Mutating a nanobody against 50S ribosomal protein L19

Target, L19 from Bacteria candidate phyla: MEEFTPGDKVKVSYKIKEEGKERTQPFEGILIAQKGAGISKTITVRKIGALGIGVERIFPLSSPNLEKIEVVKKGQARRAKLYHLRQGK

Starting nanobody (VHH): QVQLVESGGGLVQPGGSLRLSCAASGFLSSIDYMGWYRQAPGKQRELVARFIDESNTDYADSVKGRFTISGDNAKNTVYLQMNSLKPEDTAVYYCNAADYDFGLPVRRTNYWGQGTQVTVSS

Predicted structure:
């Protein structure tokens, strides 16, 4: 997908049923992987949850409950360059 | 595989405050969000507050401005601070954690605490 790549911060919106009512549940985190092709394509997103623990979820891109994926922030070459400079002597 | 243990319920006068705690243990990396529900006798369980992450929280309209949900990552605990309590807030309060498997079909696993009684009366 040209709209998002691993390293981007994304917000995945999906429909759930709760107490007999539909609502949209967000999952906002860093896209860490894309796998599969066509109807089997998935993404893996990692966030820090309410307990301060990393939470990873795999989302099938063809799911009828997946409403949208938004790029909140593009992955940054600047962070990669800064990390490299800090490691260099 | 997730256990939730609530505490902090009790009897309080109208206008008073209580702080509920929900300590979580087990396989916590499977949990998408945590929250608080309540159930008064003869009524359906209703959402009170939901903590999905730092940017995504929900409150029932009846508690907005009075209740605050928060997390403490050092203790694997979610809190519900309840201020300006009213008799209508009397209920058993349940901690909830939810895990979603986004396969086909989507599957949801809920974990519930045992409940803690909150009674608001003169």

Residues are numbered sequentially along each chain, not by an antibody scheme. The site lies mostly on the target's strands, where charged Glu18, Arg23, Glu28, Lys47 and Arg57 mix with polar Gln25 and hydrophobic residues such as Tyr14, Pro26 and Phe59. Leu51 sits in an adjoining loop.

Every structure and outcome here comes from computation, not from measurement. Each design is compared with the parent sequence, meaning the best one so far.

What happens when the binder takes D32N in CDR1 and R50P in CDR2?

Prediction: The design ranks lower, with no reliable binding pose. In the parent, Asp32 forms a salt bridge with target Arg57 and a backbone hydrogen bond to target Lys47, while Arg50 pairs with target Glu18. Both charges disappear, and proline may distort the backbone, but neither mutation can be blamed individually.

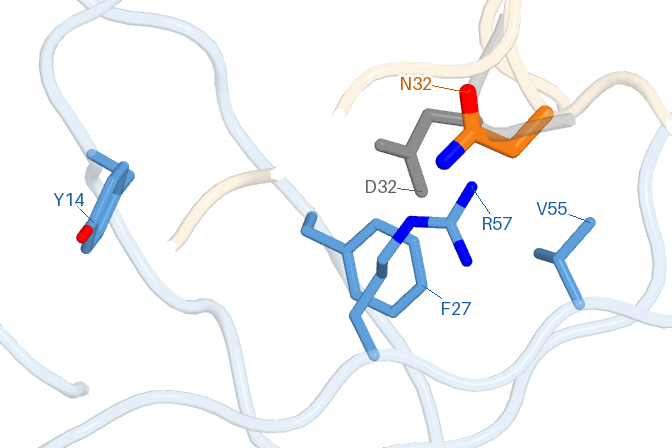
D32N near target Tyr14, Phe27, Val55 and Arg57, with the old side chain gray, the new one orange and target residues blue. Throughout, dashed lines are the polar contacts of just the one model drawn; the text counts only contacts that most of the models share.

How does R50K fare?

Prediction: The rank is about the same. Binder Arg50 pairs with target Glu18 but also lies against the like-charged target Arg23. Lysine keeps the salt bridge, leaves Arg23 and hydrogen-bonds to target Gln25. Either long, positive side chain appears to serve.

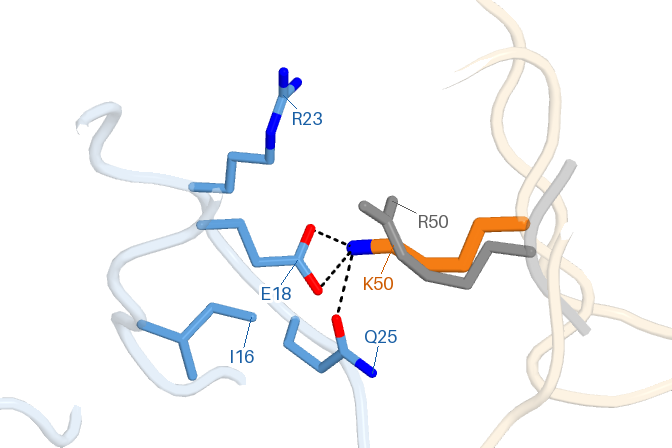
R50K with target Ile16, Glu18, Arg23 and Gln25.

What does D99R do in CDR3?

Prediction: It is predicted to be neutral. The salt bridge from binder Asp99 to target Arg57 gives way to neighboring positive charges, and binder Leu104 loses touch with target Ser63. The contacts do not explain why this is tolerated.

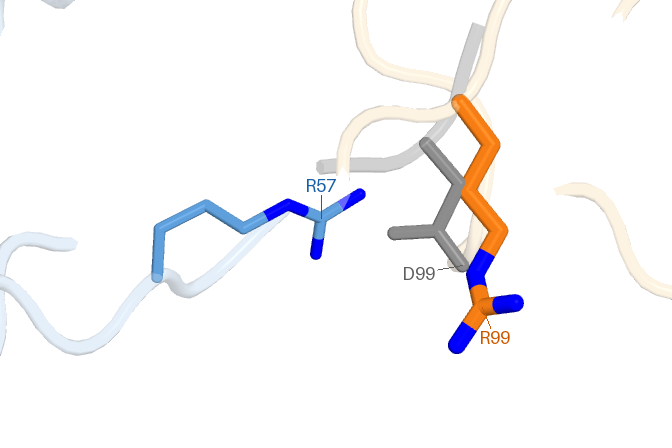
D99R beside target Arg57.

What is the effect of I52E in CDR2?

Prediction: This design ranks worse. Binder Ile52 rests on target Gln25 and Pro26 and makes a backbone hydrogen bond to target Lys47. With glutamate, no dependable pose emerges, perhaps because a charged group is a poor substitute for hydrocarbon against the proline ring.

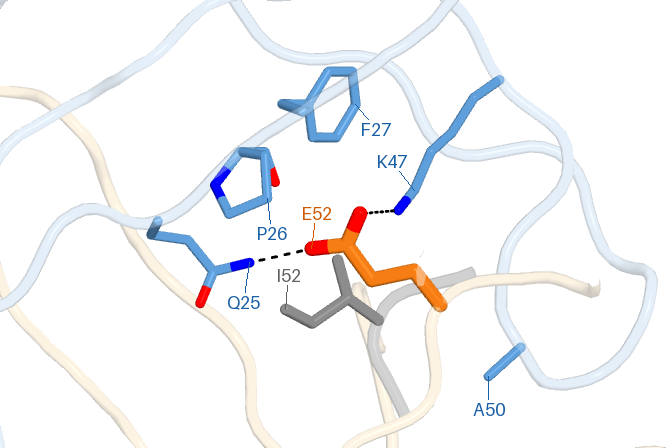
I52E among target Gln25, Pro26, Phe27, Lys47 and Ala50.

How do D53Y and N56F, both in CDR2, fare together?

Prediction: The pair is predicted to be deleterious. Binder Asp53 only grazes target Glu28, Lys47 and Ile48, while Asn56 lies against target Pro26. The variant cannot be placed with confidence. Aromatic rings may disturb this small polar stretch, though their separate effects are unknown.

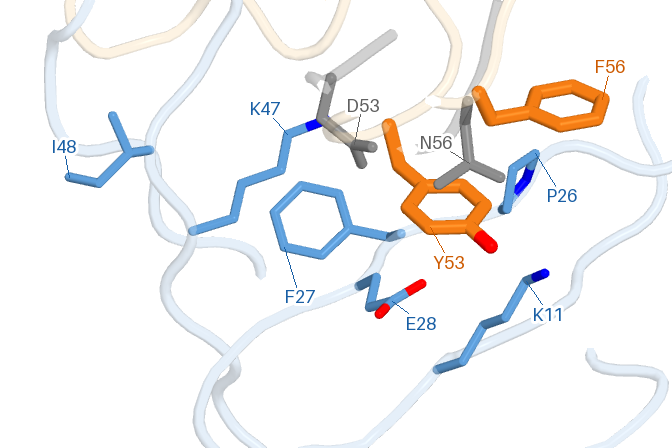
D53Y and N56F overlaid on the parent's pose, near target Lys11, Pro26, Glu28 and Lys47.

What follows from R50Y?

Prediction: It ranks lower, and its pose is uncertain. Tyrosine cannot reproduce the salt bridge from binder Arg50 to target Glu18. Since lysine keeps both that bridge and the rank, positive charge probably matters here.

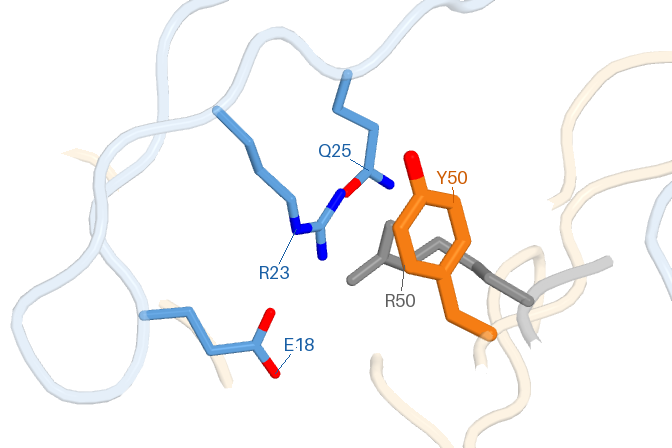
R50Y with target Glu18, Arg23 and Gln25.

Where does D53I rank?

Prediction: Below the parent sequence, with no trustworthy pose. The faint contacts of binder Asp53 with target Glu28, Lys47 and Ile48 offer little explanation. Aspartate might support the shape of CDR2 in a way that branched, nonpolar isoleucine cannot.

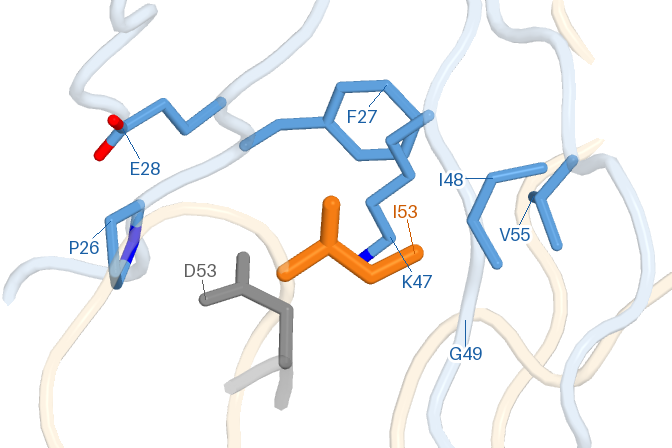
D53I overlaid on the parent's pose, near target Glu28, Lys47 and Ile48.

What happens when R50I is combined with I52K?

Prediction: The combination ranks worse and yields no convincing pose. The binder loses the charge that pairs with target Glu18 and gains one where Ile52 meets target Gln25 and Pro26. Either change could be responsible.

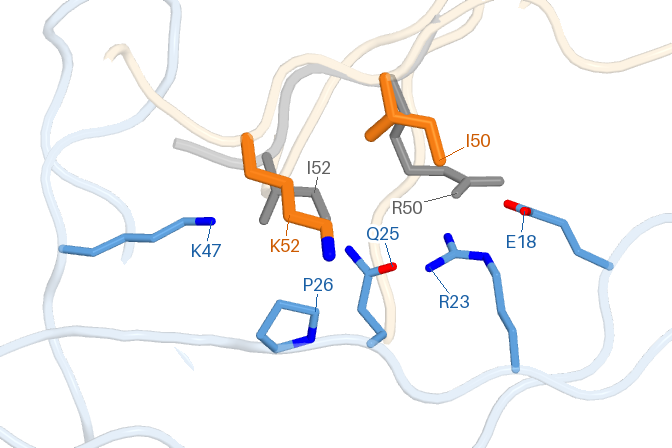
R50I and I52K overlaid on the parent's pose, near target Glu18, Arg23, Gln25, Pro26 and Lys47.

What comes of S30A in CDR1 with L104N in CDR3?

Prediction: The rank barely moves. Binder residue 30 hydrogen-bonds to target Arg57 through the backbone, and the bond survives with alanine. Asn104 gives up leucine's contact with target Ser63 and finds no stable replacement, suggesting that this contact contributes little.

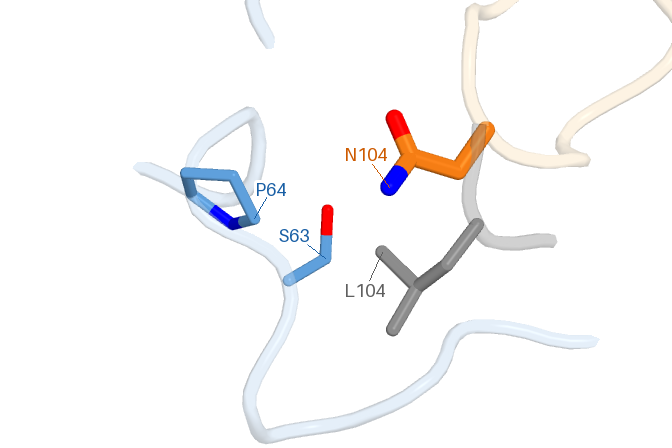
L104N near target Ser63 and Pro64.

How does D53N compare with the parent sequence?

Prediction: It is predicted to be deleterious, and no pose is well supported. Asparagine keeps roughly the size of binder Asp53 but drops its charge. That points to a role for the carboxylate, perhaps in shaping the loop or attracting target Lys47, although the slight contacts establish neither.

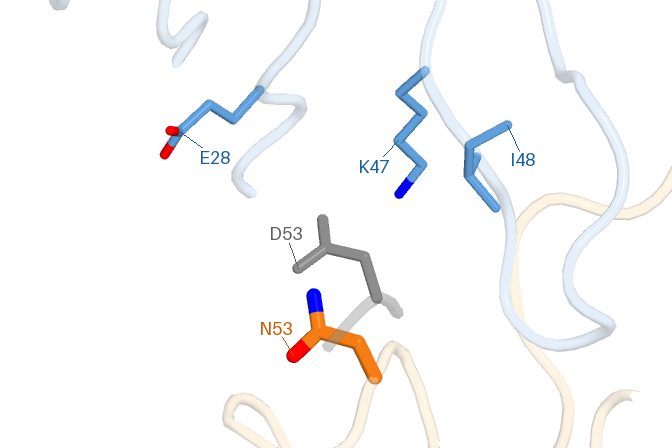
D53N with target Glu28, Lys47 and Ile48.

What does L28Y do in CDR1?

Prediction: The mutation is predicted to be neutral. Like leucine, tyrosine sits against target Leu51 and Ile53, so this hydrophobic patch seems to accept either shape. Elsewhere, binder Phe102 picks up target Ile16, while binder Leu104 and Val106 part from target Ser63 and Asn65.

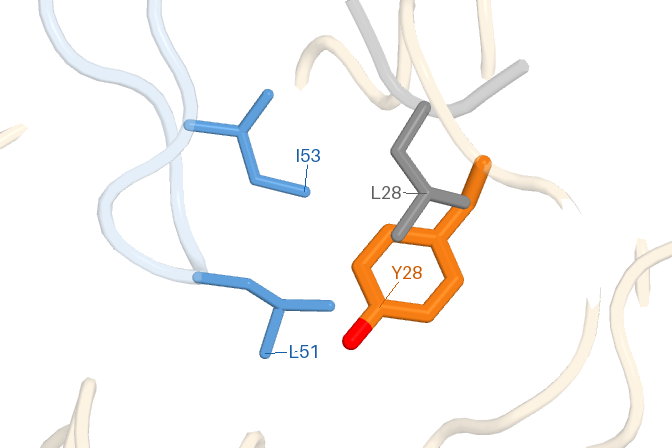
L28Y against target Leu51 and Ile53.

What about I52K by itself?

Prediction: The design ranks lower and lacks a reliable pose. Both charges have now proved unfavorable at binder position 52, which suggests that the problem is losing isoleucine's hydrophobic fit against target Gln25 and Pro26, whatever the sign of the charge.

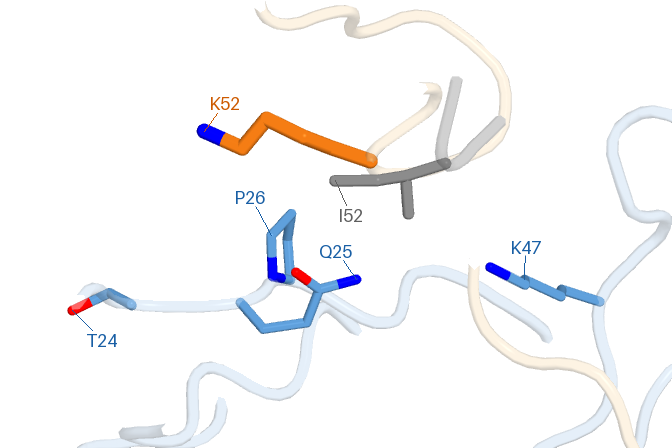
I52K overlaid on the parent's pose, near target Thr24, Gln25, Pro26 and Lys47.

What is the effect of F102G in CDR3?

Prediction: The rank holds roughly steady. Binder Phe102 lies on target Tyr14 and Phe59, whereas glycine makes no lasting contact. Binder Tyr100 settles against target Arg57, but the polar links from binder Ser30, Asp32 and Asp99 to target Arg57 or Lys47 thin out. Why these losses cost so little is unclear.

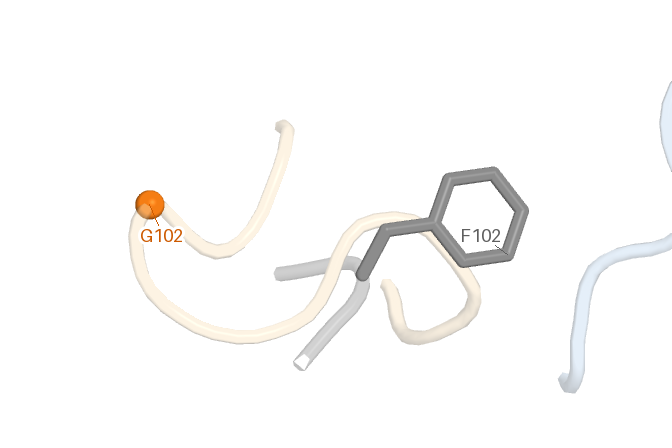
F102G with the parent laid onto the new pose, and no target residue near enough to draw.

How does N56A fare?

Prediction: It ranks worse, with no credible pose. Binder Asn56 touches target Pro26, and alanine has less reach and no amide. With phenylalanine also present in a lower-ranking design, asparagine's particular size and polarity may suit this spot.

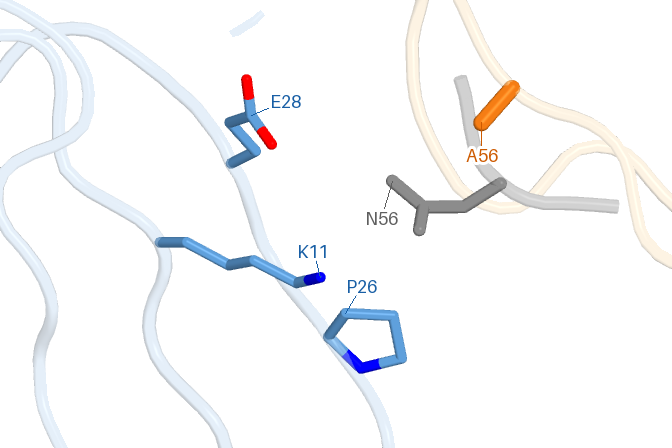
N56A near target Lys11, Pro26 and Glu28.

What happens with S29R in CDR1 and F102I in CDR3?

Prediction: The pair is predicted to be neutral. Binder residue 29 skims target Ile53, Gly54 and Val55 before and after, and Ile102 fails to keep the ring's contacts with target Tyr14 and Phe59. Binder Asp32 gains a salt bridge to target Lys47, while binder Ser30, Leu104 and Val106 lose their contacts. Again, the ring at 102 appears dispensable.

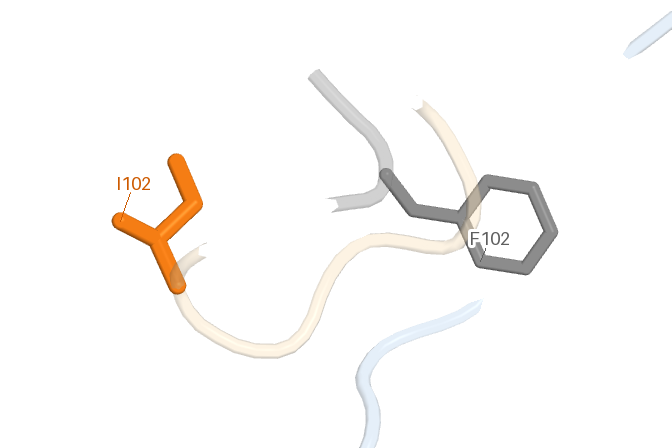
F102I with the parent laid onto the new pose, and no target residue within drawing range.

What does Y33Q do in CDR1?

Prediction: The design ranks higher and becomes the parent sequence. Binder Tyr33 hydrogen-bonds to target Glu18 and leans on target Gln25; glutamine instead hydrogen-bonds to target Arg23 and Gln25. A slim amide that both donates and accepts hydrogen bonds probably suits this polar patch better than a ring. Binder Tyr100 and Phe102 also reach Gln25, although binder Ile52 loses its backbone bond to target Lys47 and binder Arg108 nears the like-charged Arg23.

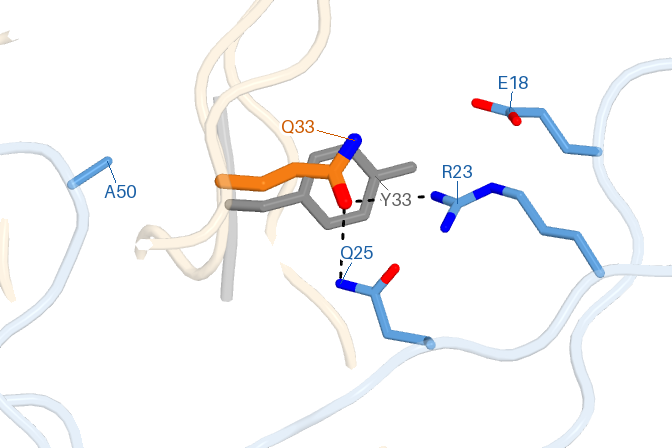
Y33Q with target Glu18, Arg23, Gln25 and Ala50.

How do S55N in CDR2 and Y100T in CDR3 fare together?

Prediction: They are predicted to be beneficial, and both join Y33Q in the parent sequence. Binder Ser55 has no consistent partner, but the longer asparagine touches and hydrogen-bonds to target Glu28. Thr100 sheds tyrosine's contacts with target Ile16 and Gln25 while keeping the backbone bond to target Arg57. Binder Arg108 now meets Ile16, Asp32 rests against Arg57, and Ile52 regains its bond to target Lys47. The new Glu28 bond, the smaller residue at 100, or both could account for the gain.

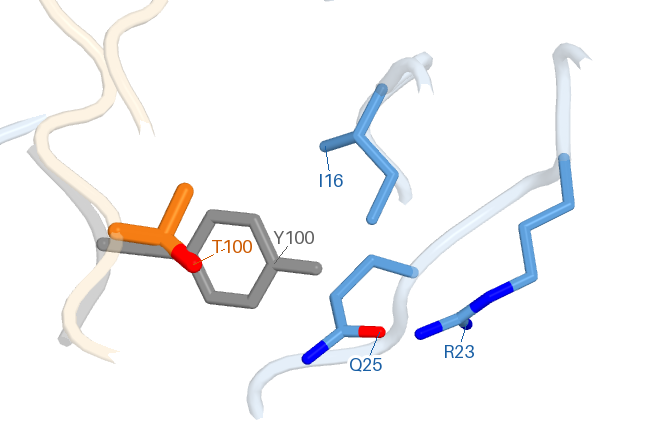
Y100T near target Ile16, Arg23 and Gln25.

What follows from D32Y in CDR1?

Prediction: The design ranks far worse, so the parent sequence stays. Binder Asp32 lies against target Arg57, forms a salt bridge with it and makes a backbone bond to target Lys47. Tyrosine abandons these to touch and hydrogen-bond to target Gln25. Binder Ile31 gains contact with target Leu51, but binder Ile52 leaves Gln25 and binder Asn55 loses its bond to target Glu28. Together with the design containing D32N, this suggests that a small acid here anchors the interface.

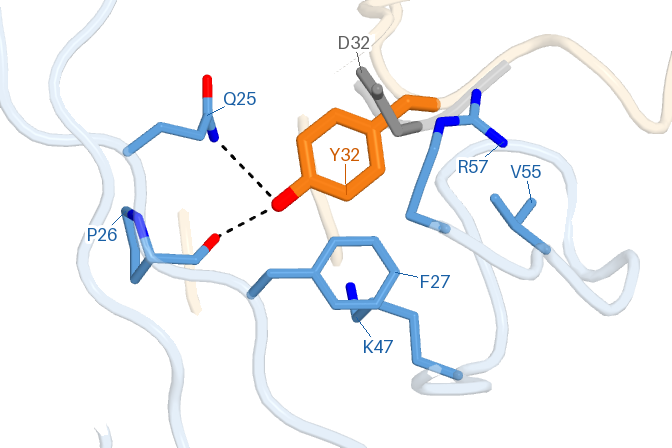
D32Y among target Gln25, Pro26, Phe27, Lys47, Val55 and Arg57.

The best design carries Y33Q, S55N and Y100T. It ranks far better than the starting nanobody, and its predicted interface is moderately confident.

Final sequence: QVQLVESGGGLVQPGGSLRLSCAASGFLSSIDQMGWYRQAPGKQRELVARFIDENNTDYADSVKGRFTISGDNAKNTVYLQMNSLKPEDTAVYYCNAADTDFGLPVRRTNYWGQGTQVTVSS

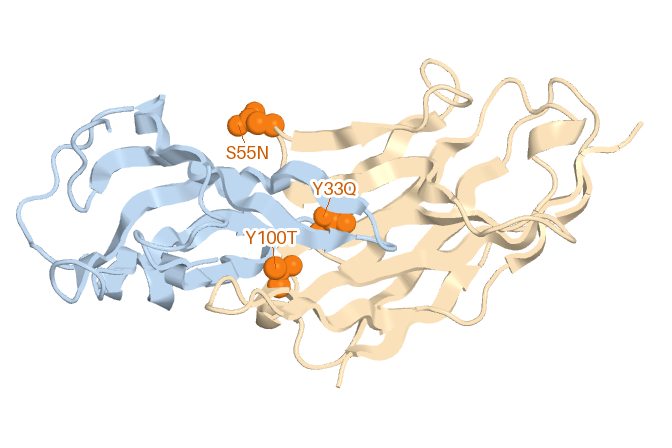
The final complex, with the target pale blue, the binder pale orange and the mutated side chains as orange spheres.

For this target, the predictions favor an interface carried by CDR1 and CDR2. The binder does best with aspartate at 32 facing target Arg57, arginine or lysine at 50 facing target Glu18, and hydrophobic isoleucine at 52 against target Gln25 and Pro26. Glutamine at 33 suits the polar patch of target Glu18, Arg23 and Gln25. Asparagine at 55, reaching target Glu28, and threonine at 100 are favored as a pair. Binder Asp53 and Asn56 are best kept, even though Asp53 ends up near the like-charged Glu28.

The predictions disfavor tyrosine at binder positions 32 or 50, either charge at 52, removing the acid at 53 and trimming 56 to alanine. Positions 28, 29, 30, 99, 102 and 104 tolerate the changes tried in the starting nanobody, so even a salt bridge or an aromatic contact need not mark a position as essential.